Substitutions in a minibinder directed at a YceI-like protein

The target was a lipid/polyisoprenoid-binding YceI-like domain-containing protein from Streptomycetaceae.

Target sequence: MTTASPKPGQYAIDGPRSEITFVTKHMFGLGTVRGSFRLRDGSVSLAEPLTGSRVHAVADAGSFHTGNSNRDRQVVSKALLDADAYPEIVFTSTRAELDAAGAWALPGQLSAHGVRAPVTFTVTKAEVDGDEIAVVATATVDRYAHGVTRLKGVAARYLQLTATVRARHADAGSA

Starting binder sequence: MSEIEFEDVKLDEEGEYSEEEEKLRAAFRKYLLEFLKRYGIELDNAHLFLEKDPDEFKKEVRKAYRKAKKEVQ

Backbone model:
Amino acid sequence: MTTASPKPGQYAIDGPRSEITFVTKHMFGLGTVRGSFRLRDGSVSLAEPLTGSRVHAVADAGSFHTGNSNRDRQVVSKALLDADAYPEIVFTSTRAELDAAGAWALPGQLSAHGVRAPVTFTVTKAEVDGDEIAVVATATVDRYAHGVTRLKGVAARYLQLTATVRARHADAGSA
Amino acid sequence: MSEIEFEDVKLDEEGEYSEEEEKLRAAFRKYLLEFLKRYGIELDNAHLFLEKDPDEFKKEVRKAYRKAKKEVQ
């Protein structure tokens, strides 16, 4: 399977046109919670070959949103994310690799709740439109690996994240 | 809020499970739904009950699990 071949170089992530969404279970699998985090900013360095590519992305922990205000308050509190003390969720990756299914993967480190742990994003869709790239990537995040361990069963251990990212080549930024 | 530990309740995660495990999962969820209905609790707001009365919530969840285990044995 062939993905688009974007122009190498530095891309600035367009936070307002990007988003992080997630799906997780609650109440021991009885229900599904869907929500989002604000993707604030970041950068992508696309290398030639793509295996040398790098990613740095920052989301706001306090932007956790499900449309249930009591859940949203509980999750950002000291009991869970503690977003006042740890306002940023940061993903960094210094390489890309092609997996056995032919999809690009971004193994890296996710920092959340002050704790770094390995996370791999898998690119499921990529489009090139001039100096802009649009990427969809997914990952499973284990909140326990970040020390966010309260409410076991009521809030599931794993979150299925989807990053929908738009980024623009830095040399094209001025009109 | 009290920390709630359900280590002996390994039913909140997706995965491949034996037929016996899947029966237990189904029974547990059935009894959890009955619990929520008895208290008039909407599923999406179950965490509010946990905040308000964590000991009663925990008791009811454990009761649902014990009923489920008895049903599938």
């Amino acid at each position: 399977m062939t993905t688009a071949s974007p122009k190498p170089g530095q891309y600035a992530i367009d936070g307002p046109r990007s988003e992080i969404t997630f799906v997780t279970k609650h109440m021991f699998g009885l229900g599904t919670v869907r929500g989002s985090f604000r993707l604030r900013d970041g950068s992508v360095s696309l290398a030639e070959p793509l295996t040398g590519s790098r990613v740095h992305a920052v989301a706001d922990a306090g932007s956790f949103h499900t449309g249930n205000s009591n859940r949203d308050r509980q999750v950002v509190s000291k009991a869970l994310l503690d977003a006042d003390a740890y306002p940023e969720i940061v993903f960094t990756s210094t390489r890309a690799e092609l997996d056995a299914a032919g999809a690009w993967a971004l193994p890296g480190q996710l920092s959340a709740h002050g704790v770094r742990a390995p996370v791999t994003f898998t690119v499921t869709k990529a489009e090139v439109d001039g100096d802009e790239i649009a990427v969809v990537a997914t990952a499973t995040v284990d909140r326990y690996a970040h020390g966010v361990t309260r409410l076991k069963g009521v809030a599931a251990r794993y979150l299925q994240l989807t990053a929908t990212v738009r980024a623009r080549h830095a040399d094209a930024g001025s009109a | 809020m009290s920390e709630i530990e359900f280590e002996d309740v390994k039913l909140d995660e997706e995965g491949e499970y034996s037929e016996e495990e899947e029966k237990l999962r189904a029974a547990f969820r059935k009894y959890l739904l009955e619990f929520l209905k008895r208290y008039g609790i909407e599923l999406d707001n179950a965490h509010l009950f946990l905040e308000k009365d964590p000991d009663e919530f925990k008791k009811e969840v454990r009761k649902a699990y014990r009923k489920a285990k008895k049903e599938v044995q």

Nothing was measured experimentally; all structures and binding effects were computational predictions.

Step 1. Introducing histidine in place of Phe28 and threonine in place of Arg29 into binder helix 1 greatly decreased predicted affinity. Binder Phe28 had rested against target Phe28, while Arg29 had hydrogen-bonded to that target residue's backbone and lain along target Gly29 and Leu30. The variant could not be placed reliably, and the starting design remained the template.

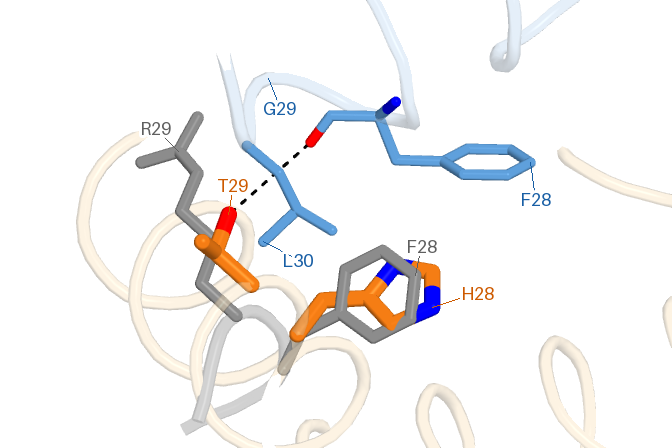
Threonine in place of Arg29 and histidine in place of Phe28 (old side chains gray, new orange), with target Phe28, Gly29 and Leu30 (blue). Throughout, dashed lines are the polar contacts of just the one model drawn; the discussion ignores those that don't recur across predictions.

Step 2. By the model's reckoning, the variant with leucine in place of loop residue Asp12 and threonine in place of Glu51 in helix 2 bound about as well as the template. Leu12 still met target Phe28 but lost the hydrogen bond to the target Gly153 backbone. Thr51 traded a salt bridge with target Arg73 for a hydrogen bond to target Gln74, perhaps a partial compensation. Neither substitution was kept.

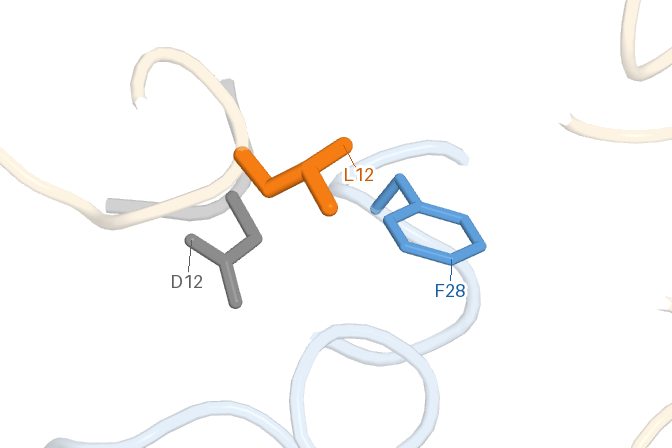
Leucine in place of Asp12 near target Phe28, with the old binder overlaid on the new pose.

Step 3. The variant with isoleucine in place of Glu13, phenylalanine in place of Leu33 and threonine in place of Asp44 showed much poorer predicted binding. No reliable complex emerged. Asp44 in helix 2 had hydrogen-bonded to target Asn68 and paired with target Arg71, whereas the other two had made little contact, so losing that carboxylate was a plausible cause.

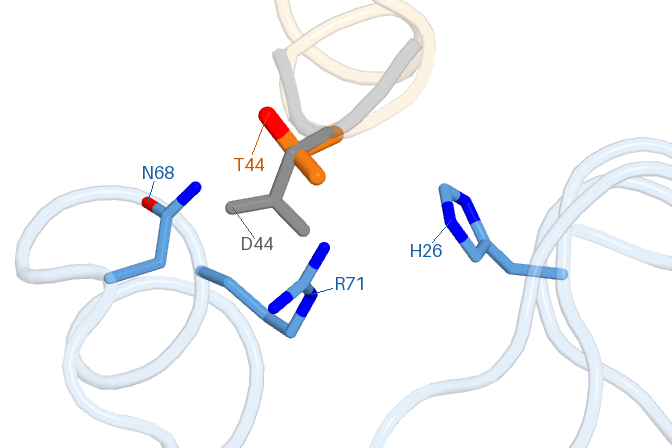
Threonine in place of Asp44, with target His26, Asn68 and Arg71.

Step 4. Introducing glycine in place of Leu48, methionine in place of Leu50 and tyrosine in place of Phe57 left predicted affinity essentially unchanged. In helix 2, Gly48 only grazed target Asn70, which leucine had covered, while the longer Met50 reached target Leu151 as well as Val154. Tyr57 in helix 3 preserved the packing against target Met27 and Val154. The template was retained.

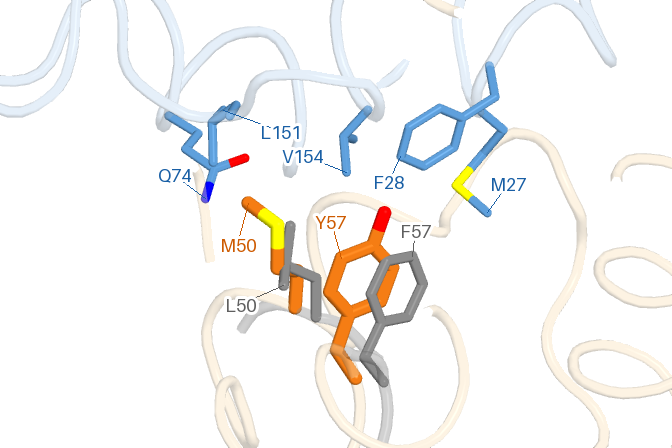
Tyrosine in place of Phe57 and methionine in place of Leu50, with target Met27, Leu151 and Val154.

Step 5. In the model, the variant with serine in place of Asp12 and glutamate in place of Arg29 was a weaker binder than the template. Ser12 gave up target Phe28 and Gly153. Glu29 still touched target Leu30 but lost the bond to the target Phe28 backbone, presumably because a carboxylate cannot donate a hydrogen bond.

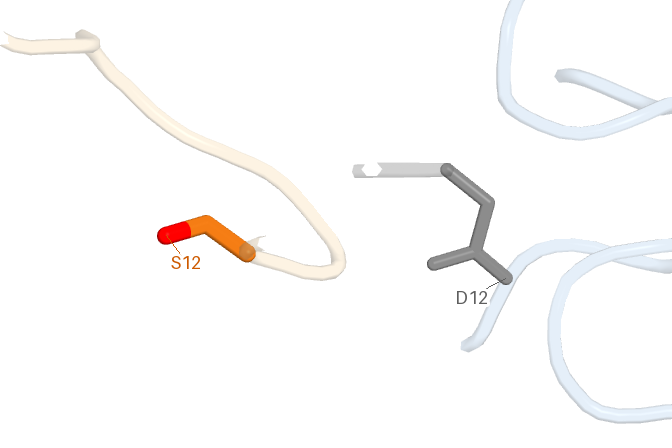
Serine in place of Asp12, with the old binder overlaid on the new pose and no target residue near enough to draw.

Step 6. The variant with aspartate in place of Glu14 and valine in place of Arg29 showed much poorer computed binding. Loop residue Glu14 had formed a salt bridge with target Lys25. The new pose was uncertain, but a short, apolar valine could not have reproduced arginine's side-chain hydrogen bonding.

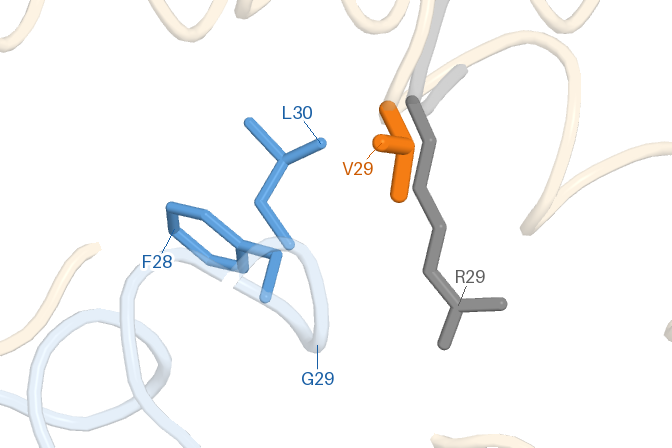
Valine in place of Arg29, overlaid on the template pose, with target Phe28, Gly29 and Leu30.

Step 7. Introducing histidine in place of Glu3, glutamine in place of Phe6 and leucine in place of Asp44 decreased predicted affinity. The two loop residues had lain against target Arg150 and Phe28, respectively, and leucine offered no charge for target Arg71. Without a dependable pose, the cause remained unresolved.

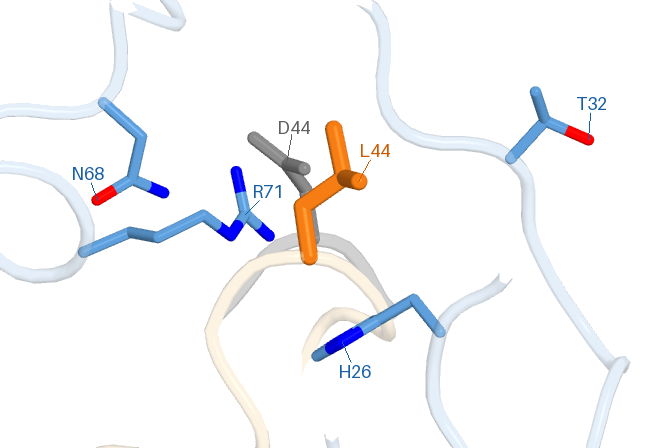
Leucine in place of Asp44, with target His26, Asn68 and Arg71.

Step 8. As modelled, the variant with aspartate in place of Glu14 and phenylalanine in place of both His47 and Glu51 was a stronger binder than the template. Phe51 exchanged the salt bridge with target Arg73 for packing against target Gln74 and Leu151, suggesting that this surface suited an apolar ring. Phe47 stayed against target Arg71 without histidine's hydrogen bond. Asp14 scarcely reached target Lys25, and binder Asp12 gained a hydrogen bond to target Tyr144. This variant became the template.

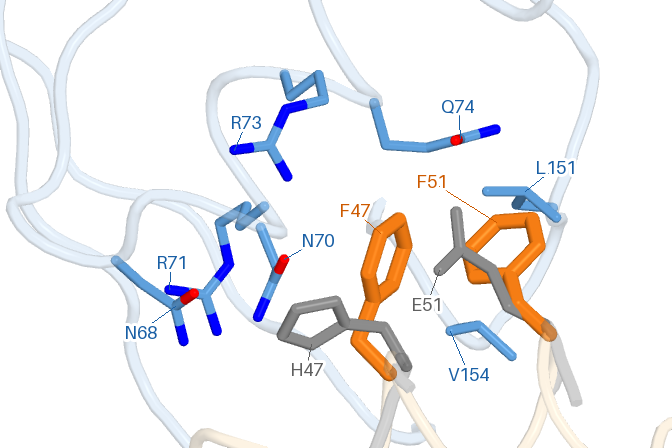
Phenylalanine in place of His47 and Glu51, with target Arg71, Arg73, Gln74 and Leu151.

Step 9. The variant with tryptophan in place of Glu13, phenylalanine in place of Leu43 and glutamate in place of Phe51 showed poorer predicted binding. Trp13 touched target Ala156 but forfeited the salt bridge that Glu13 now made with target Arg157, and Glu51 lost target Leu151. Phe43 in helix 2 kept leucine's partners, including target Met27 and Leu30. Losses elsewhere, among them the hydrogen bond from binder Arg29, may have contributed.

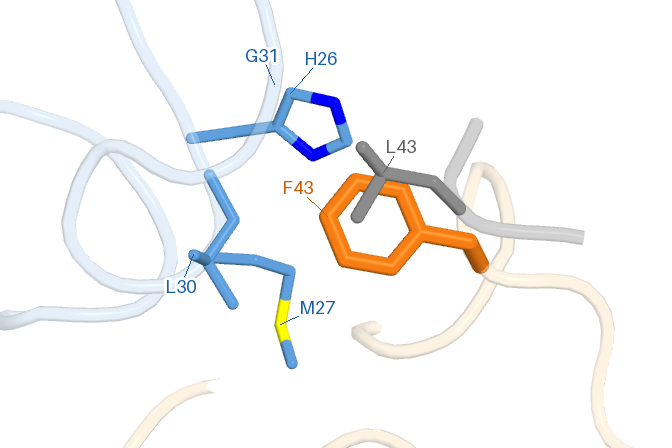
Phenylalanine in place of Leu43, with target His26, Met27, Leu30 and Gly31.

Step 10. Introducing arginine in place of Glu5, glutamate in place of Asp14 and aspartate in place of Phe28 into the binder greatly decreased predicted affinity. No trustworthy pose resulted. Arg5 reversed a charge that had paired with target Lys152, and Asp28 put a carboxylate where a ring had met target Phe28. Both seemed likelier causes than restoring the original Glu14.

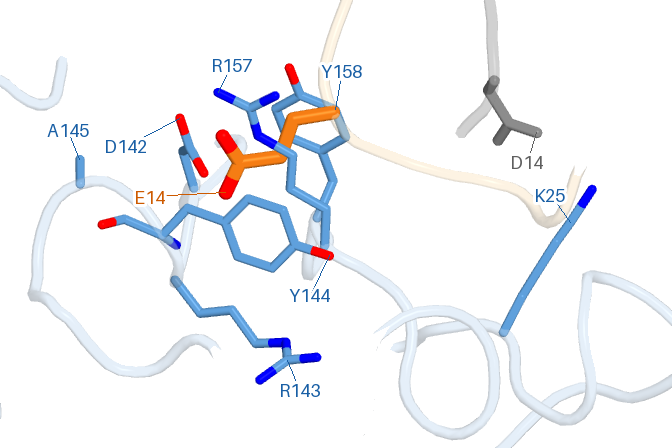
Glutamate in place of Asp14, overlaid on the template pose, with target Lys25, Tyr144, Arg157 and Tyr158.

Step 11. By the model's reckoning, the variant with arginine in place of Asp44 and isoleucine in place of Leu50 was a far weaker binder than the template. Arg44 kept only a backbone hydrogen bond to target Asn68, and may have repelled target Arg71, aspartate's salt-bridge partner. Ile50 still met target Val154, making the charge reversal the likelier explanation.

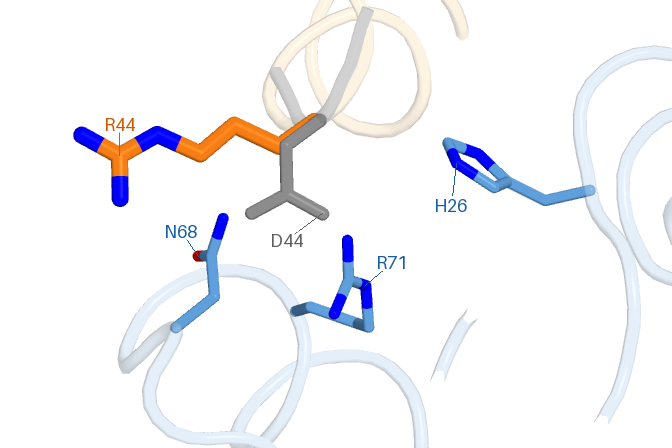
Arginine in place of Asp44, with target His26, Asn68 and Arg71.

Step 12. The variant with lysine in place of both Arg29 and Leu32 showed much poorer predicted binding. Its position on the target was uncertain. Leu32 in helix 1 had nestled against target Phe28 and Leu30, an apolar patch probably ill suited to a charge. Whether lysine alone could stand in for Arg29 was not established.

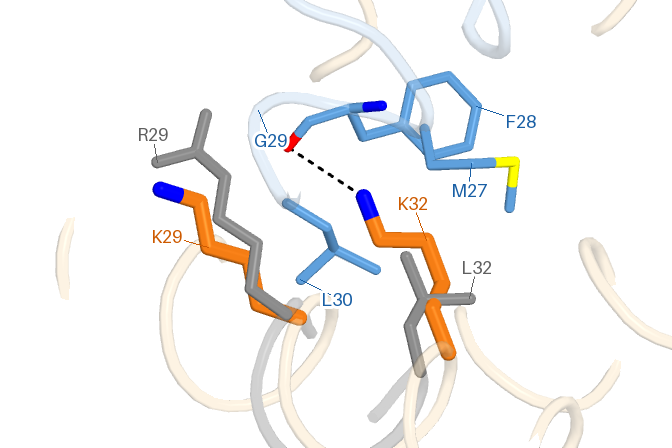
Lysine in place of Arg29 and Leu32, with target Met27, Phe28, Gly29 and Leu30.

Step 13. Introducing methionine in place of Arg25 and glutamate in place of Leu48 increased predicted affinity. Met25 in helix 1 only brushed target Phe28, and Glu48 lay against target Asn70 as leucine had, so the local contacts did not explain the gain. The binder's loop lost some polar interactions but added packing against target Phe28, Leu151 and Lys152. Both substitutions were carried forward.

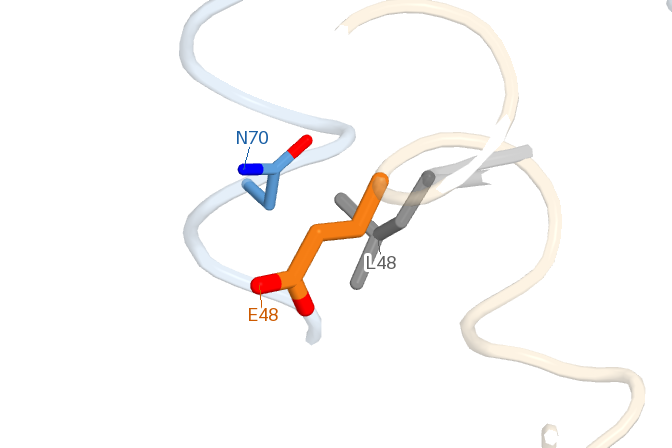
Glutamate in place of Leu48, with target Asn70.

Step 14. In the model, the variant with leucine in place of both Arg29 and Asp44 and glycine in place of Leu50 was a far weaker binder than the template. It adopted no convincing pose. The leucines removed the polar groups serving target Phe28, Asn68 and Arg71, while glycine removed a side chain that had touched target Leu151 and may have loosened helix 2.

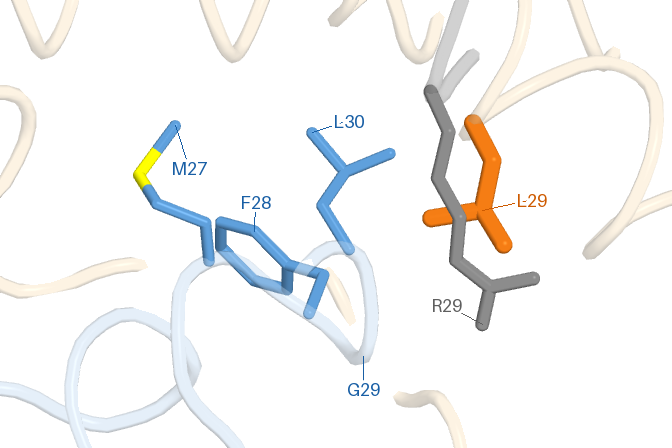
Leucine in place of Arg29, with target Met27, Phe28, Gly29 and Leu30.

Step 15. The variant with tyrosine in place of Glu13, phenylalanine in place of Met25 and glutamine in place of Glu48 showed poorer computed binding. Glu13 had hydrogen-bonded to target Tyr144 and paired with target Arg157, whereas neither new ring made lasting contact. Gln48 added a hydrogen bond to target Asn70. As in step 9, the result suggested a preference for an acid at position 13.

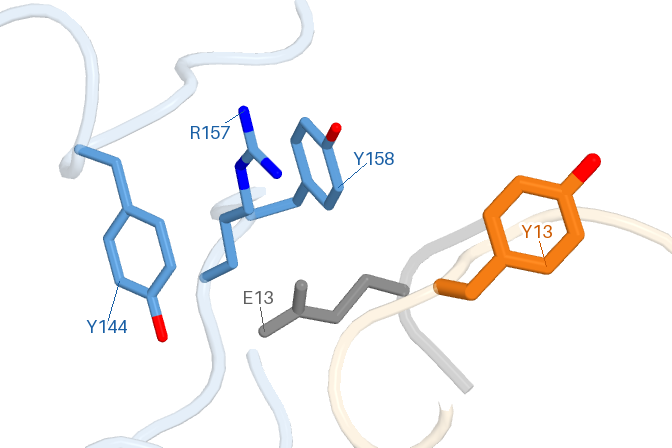
Tyrosine in place of Glu13, with target Tyr144, Arg157 and Tyr158.

Step 16. Introducing glutamate in place of Ile4, aspartate in place of Asn45 and leucine in place of Pro54 increased predicted affinity. Glu4 traded packing against target Leu151 for a salt bridge with target Lys152, and neighbouring Glu5 paired with target Arg150, so charge complementarity probably helped. Asp45 kept the hydrogen bond to target Asn68, and position 54 in helix 3 still made no steady contact. All three entered the template.

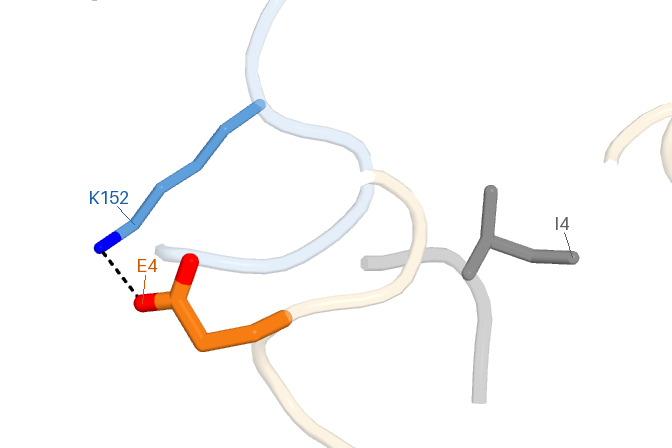
Glutamate in place of Ile4 near target Lys152, with the old binder overlaid on the new pose.

Step 17. As modelled, the variant with lysine in place of Glu4, glutamate in place of Asp14 and glutamine in place of Arg29 was a far weaker binder than the template. Lys4 lost target Lys152, plausibly through repulsion, and binder Phe6 lost target Leu151 and Val154. Glu14 kept a salt bridge with target Arg157 but not the hydrogen bond to target Tyr158. Gln29 retained the bond to the target Phe28 backbone while losing target Gly29.

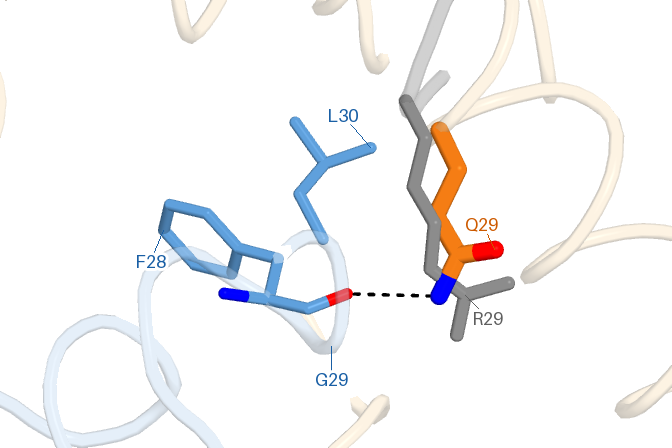
Glutamine in place of Arg29, with target Phe28, Gly29 and Leu30.

The best design, from step 16, combined the substitutions of steps 8, 13 and 16 and was predicted to bind far better than the starting design.

Final binder sequence: MSEEEFEDVKLDEDGEYSEEEEKLMAAFRKYLLEFLKRYGIELDDAFEFLFKDLDEFKKEVRKAYRKAKKEVQ

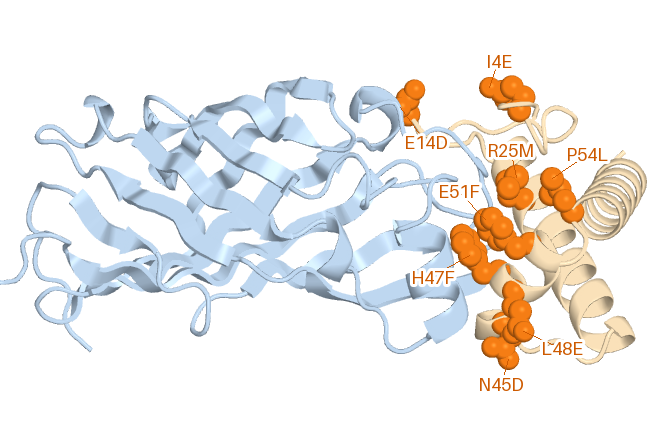
The final complex, with the target pale blue, the binder pale orange and side chains differing from the start as orange spheres.

The predictions favored apolar binder side chains around target Met27, Phe28 and Leu30, notably Phe6, Phe28, Leu32, Leu43 and Phe57. They also favored binder Phe47 and Phe51 against target Gln74 and Leu151. The preferred polar anchors were binder Arg29, on the target Phe28 backbone, and binder Asp44, at target Asn68 and Arg71. Acids at binder positions 4, 5, 13 and 14 complemented target Arg150, Lys152 and Arg157.

The predictions disfavored every variant replacing binder Arg29 or Asp44, as well as those with polar residues at binder position 28 or 32, positive charges at 4 or 5, or bulky uncharged residues at 13. Because substitutions always came in groups, each single-position preference remained an inference.